Interviewer: The target is a bacterial methylated-DNA-[protein]-cysteine S-methyltransferase DNA binding domain-containing protein.

Target sequence: MNFYERVYELVRRIPAGKCASYGQLALMLGNPRASRAVGYAMRACRTPGVPCHRVVRADGSTTPAFGPGVQRAMLEAEGVPFTADGRVELGGCRWDGA

Starting minibinder: DPLEEYLEIFPMMVRVRFREFLEALRRIKEEGSGKSEEEIREAYRNFIRNFVRDAREDLKDFLEFLREQ

Backbone model:
Amino acid sequence: MNFYERVYELVRRIPAGKCASYGQLALMLGNPRASRAVGYAMRACRTPGVPCHRVVRADGSTTPAFGPGVQRAMLEAEGVPFTADGRVELGGCRWDGA
Amino acid sequence: DPLEEYLEIFPMMVRVRFREFLEALRRIKEEGSGKSEEEIREAYRNFIRNFVRDAREDLKDFLEFLREQ
């Protein structure tokens, strides 16, 4: 299974209402230095059923790759908490990898 | 194998950056028929700049990972 496929398989496991950071996924894939590559996979995500919107930066910031405010709207609909400055509050929703 | 992972990762970066470049060009075409040749040149410069930066950072991350093995 290539790197792309491994990333998407892992992201499929993130439940609604939970989030993971790029670095968290890179660590789980066995290369903690690969967080940028996880980001490429998220920006290239076109596979149906892969909840790429549940992946955010380590500081909880979202990406405009989904369109302005789209990722936040999707996460809020799933019950993900946001801080006053518009970041995901990862302490309240971080996926534990199960 | 870290080398095999890097060989998978680099083509991903190429694909993502090239798509973003093409989308930027489409946006320039759609937003203004009178947009200057300079806006197109700036899009090209930004693409090259971002491509080189990401290639350097990806290579740096790869070399650091090898050192940590």
């Amino acid at each position: 299974m290539n790197f792309y496929e491994r990333v998407y398989e892992l992201v499929r496991r993130i439940p609604a209402g939970k989030c993971a950071s790029y670095g968290q996924l890179a660590l789980m894939l066995g290369n903690p230095r690969a967080s940028r590559a996880v980001g490429y996979a998220m920006r290239a995500c076109r596979t149906p059923g892969v909840p790429c919107h549940r992946v955010v930066r380590a500081d909880g910031s979202t990406t405009p790759a989904f369109g302005p405010g789209v990722q936040r709207a999707m996460l809020e609909a799933e019950g993900v908490p946001f801080t006053a400055d518009g970041r995901v509050e990862l302490g309240g929703c971080r996926w534990d990898g199960a | 194998d870290p080398l095999e992972e890097y060989l998978e990762i680099f083509p991903m970066m190429v694909r993502v950056r090239f798509r973003e470049f093409l989308e930027a060009l489409r946006r320039i075409k759609e937003e203004g028929s009178g947009k200057s040749e300079e806006e197109i040149r700036e899009a090209y410069r930004n693409f090259i700049r971002n491509f080189v930066r990401d290639a350097r950072e990806d290579l740096k991350d790869f070399l650091e990972f090898l050192r940590e093995q």

Designer: All structures and outcomes here are computed predictions, not measurements, and real binding may differ.

Interviewer: What does P11E/F65H do to the starting binder?

Designer: The predicted effect is strongly negative. In the parent, P11 on the first helix makes no lasting target contact, while F65 on the second rests against target N31. The variant cannot be placed reliably on the target, so neither mutation can be singled out.

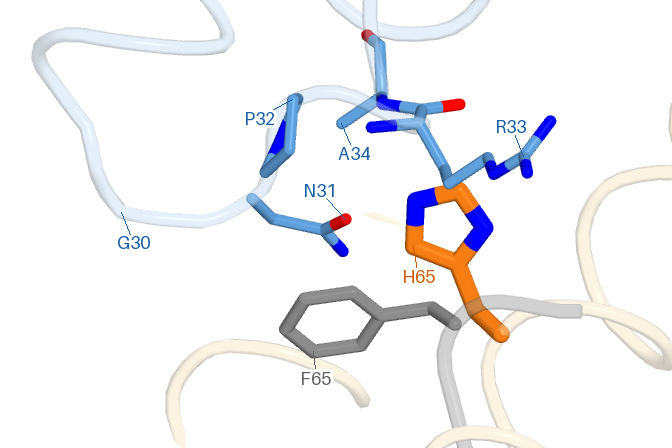
F65H overlaid on the parent's pose, with the old side chain gray, the new one orange, and target G30, N31, P32, R33 and A34 blue. In every panel, a dashed line is a polar contact in that particular model; only those that persist from model to model count as bonds in the text.

Interviewer: What about E5I/M12P/R17K/R19E?

Designer: It is expected to hurt badly, and no dependable binding mode emerges. Isoleucine cannot reproduce binder E5's salt bridge to target R6 or hydrogen bond to N31. Proline replaces a methionine lying against target F3 and Y4, and may distort the helix. Any relief of repulsion between binder R19 and target R46 appears insufficient.

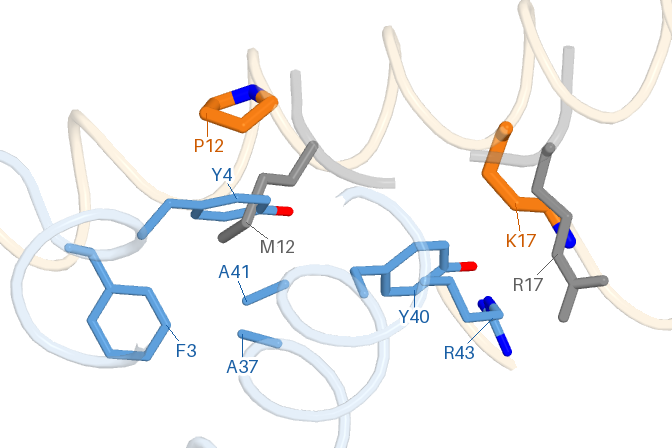
M12P and R17K, with target F3, Y4, A37, Y40, A41 and R43.

Interviewer: How does E64K/F65L fare?

Designer: It is predicted to impair binding. Binder E64 pairs with target R33, so lysine plausibly turns attraction into repulsion, while leucine removes the aromatic ring beside target N31. The new contacts are uncertain, and the parent stays.

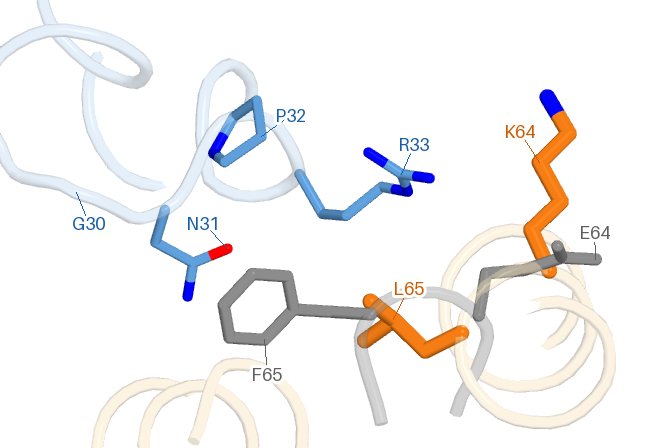
E64K and F65L, with target G30, N31, P32 and R33.

Interviewer: And P11S/M12K/M13P/R17N?

Designer: The predicted effect is very negative. The parent's M12 covers target F3 and Y4, and its M13 meets target Y40. Putting a charge and a helix-breaking proline against this aromatic patch probably disrupts it, though the variant has no trustworthy pose to confirm that.

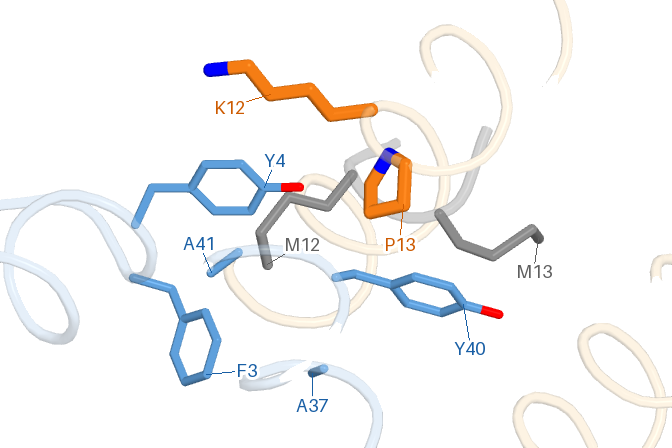
M12K and M13P, with target F3, Y4, A37, Y40 and A41.

Interviewer: What happens with E8Y/M13L/F65Y/E68W?

Designer: Binding is predicted to suffer greatly. Binder E8 hydrogen-bonds to the backbone of target F3, and binder E68 pairs with target R33; bulky aromatics are probably poor substitutes for these carboxylates. The side chains facing target Y40 and N31 change too, and where the replacements settle is unclear.

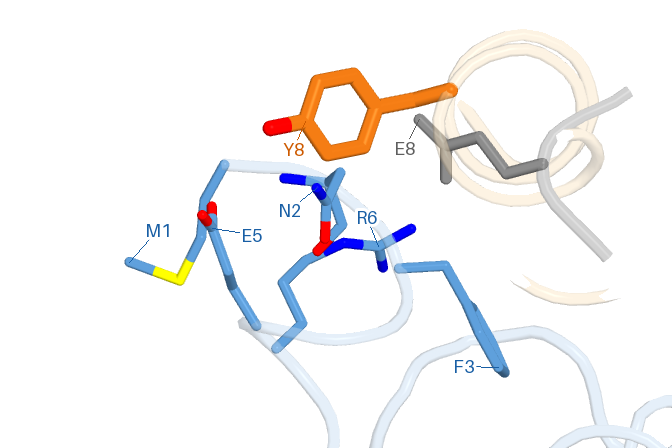
E8Y overlaid on the parent's pose, with target M1, N2, F3, E5 and R6.

Interviewer: What is expected of E8V/V16I/E20Y/D58N?

Designer: It is expected to hurt substantially. The parent's E20 and D58 form salt bridges with target R43 and R36, which neutral replacements cannot do. Valine also lacks E8's hydrogen-bonding side chain, and V16I adds bulk beside target Y40 and R43. Lost charge pairing is a plausible cause, but the pose is unresolved.

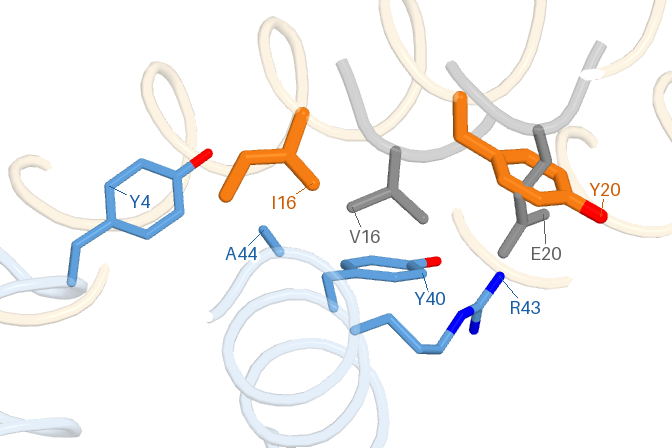
V16I and E20Y overlaid on the parent's pose, with target Y4, Y40, R43 and A44.

Interviewer: How about E5Q/R15I/E57T/E64A?

Designer: This is predicted to impair binding severely, leaving no clear placement. It removes the binder acids beside target R6, R36 and R33, along with the arginine that hydrogen-bonds to target Y4. That likely weakens the match to a positively charged surface.

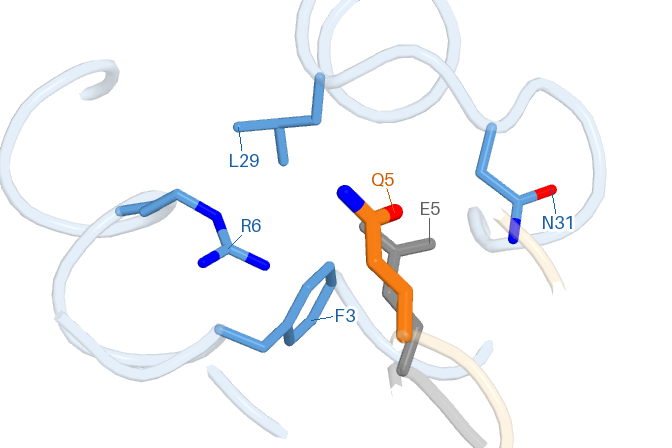
E5Q, with target F3, R6, L29 and N31.

Interviewer: And E8L/R15M/E20N/E68A?

Designer: The predicted effect is again strongly negative. In the parent, these side chains hydrogen-bond to target F3's backbone and to Y4, and form salt bridges with R43 and R33. The mostly nonpolar replacements seem unable to compensate, although their contacts cannot be assigned.

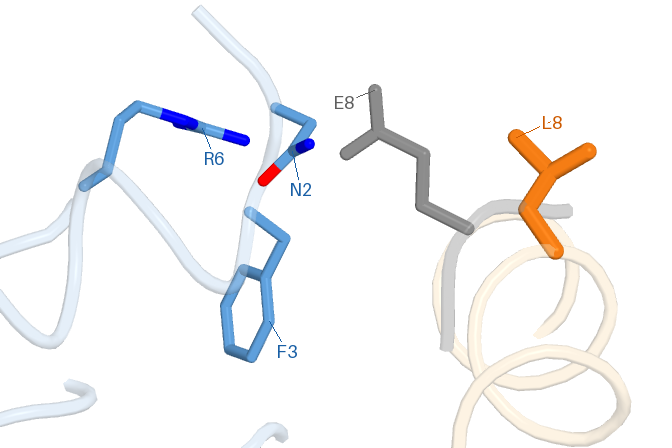
E8L, with target N2, F3 and R6.

Interviewer: Where does E5I/E31S/V52Y/D58N lead?

Designer: It is expected to hurt a great deal. Binder E31 and V52 have no stable target partners, so suspicion falls on losing the acids paired with target R6 and R36. Tyrosine at 52 could also disturb the binder's fold. With no reliable pose, these explanations stay open, and the starting design remains the parent.

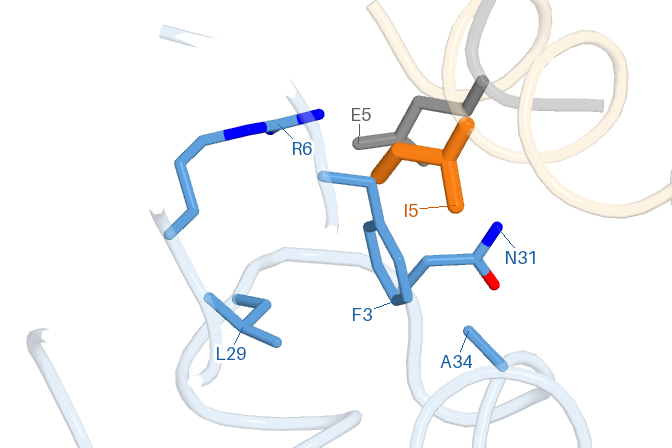
E5I, with target F3, R6, L29, N31 and A34.

Interviewer: What about Y44F/F65H?

Designer: It is predicted to improve binding greatly, and becomes the parent. H65 keeps the packing against target N31 and adds a hydrogen bond that phenylalanine's ring cannot make. Binder position 44 has no persistent target contact before or after. Elsewhere, binder I9 reaches target Y40, M12 trades target F3 for A44, and R19 hydrogen-bonds to target R43's backbone.

Histidine looks suited to its polar neighbor, but F65H also appears in the unfavorable P11E/F65H. The gain may therefore depend on Y44F, perhaps through packing within the binder, and neither mutation earns sole credit.

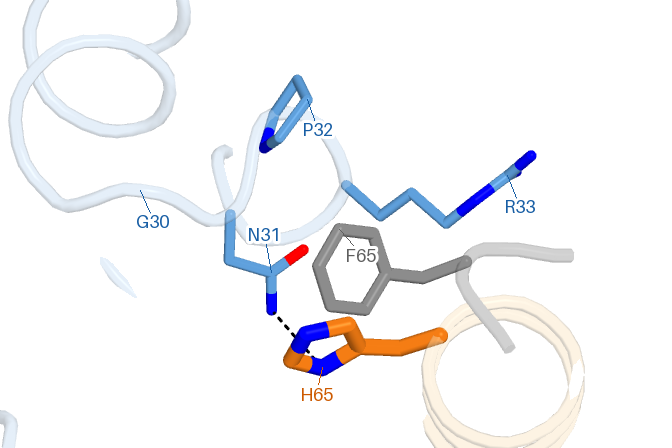
F65H, with target G30, N31, P32 and R33.

Interviewer: How does M13L/V16Y/E57D/D58E compare with that parent?

Designer: Its predicted effect is very negative, and its placement is uncertain. Binder E57 and D58 both pair with target R36, and D58 also hydrogen-bonds to target Y40. Swapping them keeps the charge but alters the reach. M13L and V16Y reshape the surface against target Y40, so crowding is another possibility.

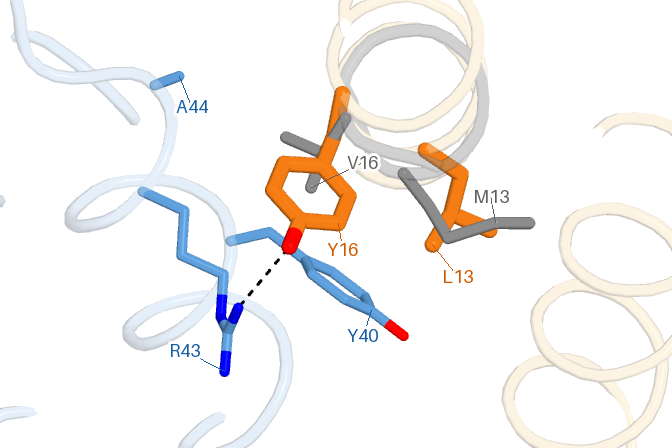
V16Y and M13L, with target Y40, R43 and A44.

Interviewer: And P11E/A43V/I48L/V52I?

Designer: This is expected to help, and all four mutations carry forward. None of these positions holds a steady target contact in either design. Binder I9 gains packing against target Y4, while E8 loses its packing against target F3, which hardly explains the result. Replacing proline may steady the first helix, and the other mutations may refine internal packing. Given the earlier P11E/F65H result, any benefit from P11E seems to depend on context.

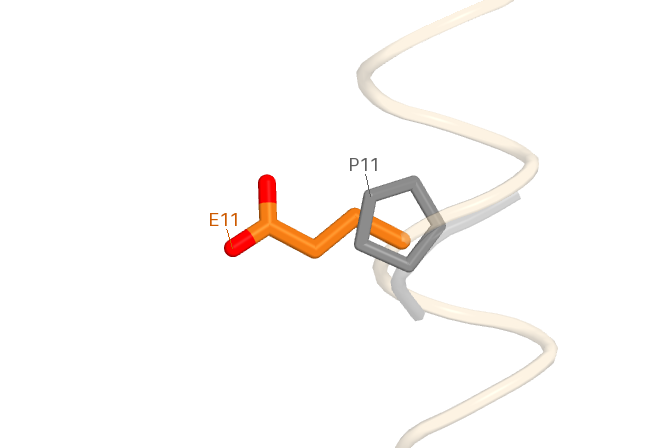
P11E, with no target residue near enough to be drawn.

Interviewer: What does E8G/I9V/R17N/H65Y do?

Designer: It is predicted to impair binding sharply. G8 loses the contact with target N2 and the hydrogen bond to F3's backbone, only grazing Y4. The smaller V9 keeps target A37 and Y40 but loses F3 and Y4. Y65 gives up target N31 and merely brushes R33, and binder E5 loses its contacts too.

Binder N17 and D54 gain a hydrogen bond and a salt bridge to target R43, and V16 reaches target A44. These apparently cannot offset the losses around target F3 and N31.

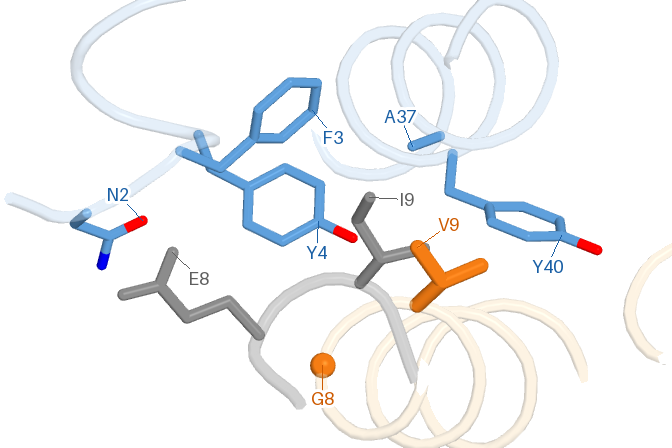
I9V and E8G, with target N2, F3, Y4, A37 and Y40.

Interviewer: What is the prediction for F51P/H65F?

Designer: A large negative effect, with no convincing pose. Restoring phenylalanine removes the side chain that hydrogen-bonds to target N31. Binder F51 has no regular target contact, but proline there could break the second helix, so this does not isolate the value of H65.

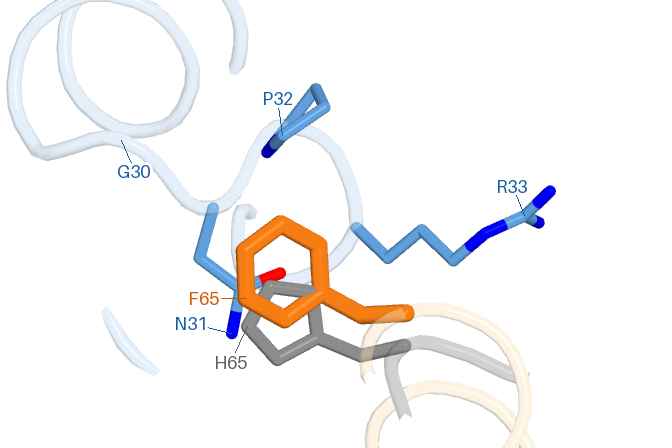
H65F, with target G30, N31, P32 and R33.

Interviewer: How does D58M/D61E fare?

Designer: It is expected to hurt considerably. M58 rests against target R36 but loses aspartate's salt bridge there, plus its hydrogen bond and packing with target Y40. E61 keeps a salt bridge to R36 but no longer lies against target R33. Binder D54 picks up bonds to R36 and Y40, yet E57 loses its R36 bridge and I9 loses target Y4 and Y40. This suggests that D58 helps organize the region, though D61E may share the blame.

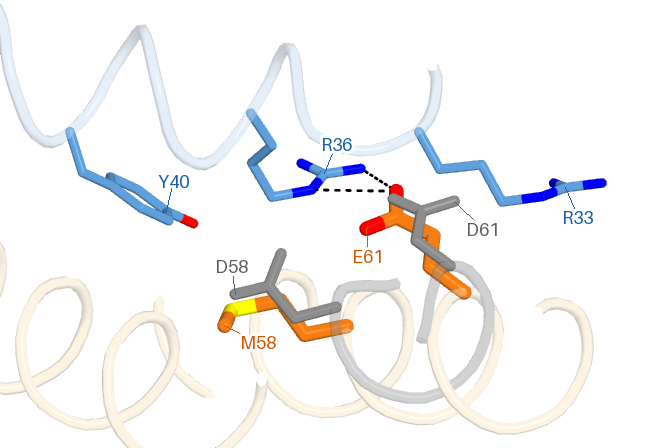
D58M and D61E, with target R33, R36 and Y40.

Interviewer: And E20Y/E57Q/D58N/E68R?

Designer: The predicted effect is strongly negative. These mutations neutralize acids paired with target R43 and R36, and put a positive charge where binder E68 pairs with target R33. Poorer charge complementarity is the likely reason, although the new contacts remain unknown.

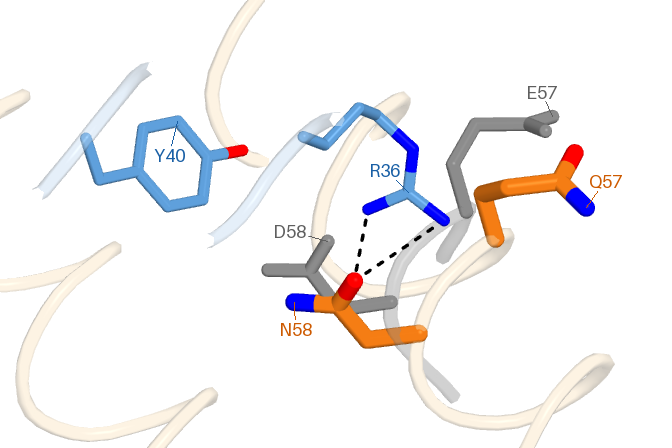
D58N and E57Q, with target R36 and Y40.

Interviewer: Which design comes out best overall?

Designer: The one combining Y44F/F65H with P11E/A43V/I48L/V52I. It is predicted to improve binding greatly over the start, and its interface is modelled with confidence.

Final sequence: DPLEEYLEIFEMMVRVRFREFLEALRRIKEEGSGKSEEEIREVFRNFLRNFIRDAREDLKDFLEHLREQ

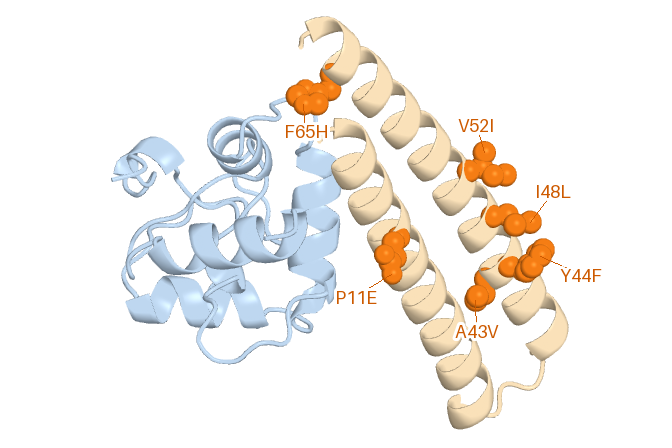
The final complex, with the target pale blue, the binder pale orange and side chains that differ from the start as orange spheres.

Interviewer: What does this target want from a binder?

Designer: The predictions favor a hydrophobic patch bordered by acids. On the binder's first helix, nonpolar I9, M12, M13 and V16 gather around target Y40, with I9 and M12 also reaching Y4, and I9 touching F3. Binder E5 and E20 pair with target R6 and R43, while E8 hydrogen-bonds to target F3's backbone.

On the second helix, E57, D58 and D61 engage target R36, and E64 and E68 engage target R33. The favored design keeps a short acid at 58, which also hydrogen-bonds to target Y40. It places histidine at 65 against target N31, in combination with binder F44.

Variants that remove or reverse these acids, introduce helical prolines, or reshape the hydrophobic patch are all disfavored, although no mutation is assessed alone. Both predicted gains include conservative changes at positions without steady target contacts, so the predictions favor preserving the charge pairs and nonpolar patch while adjusting the helices that support them.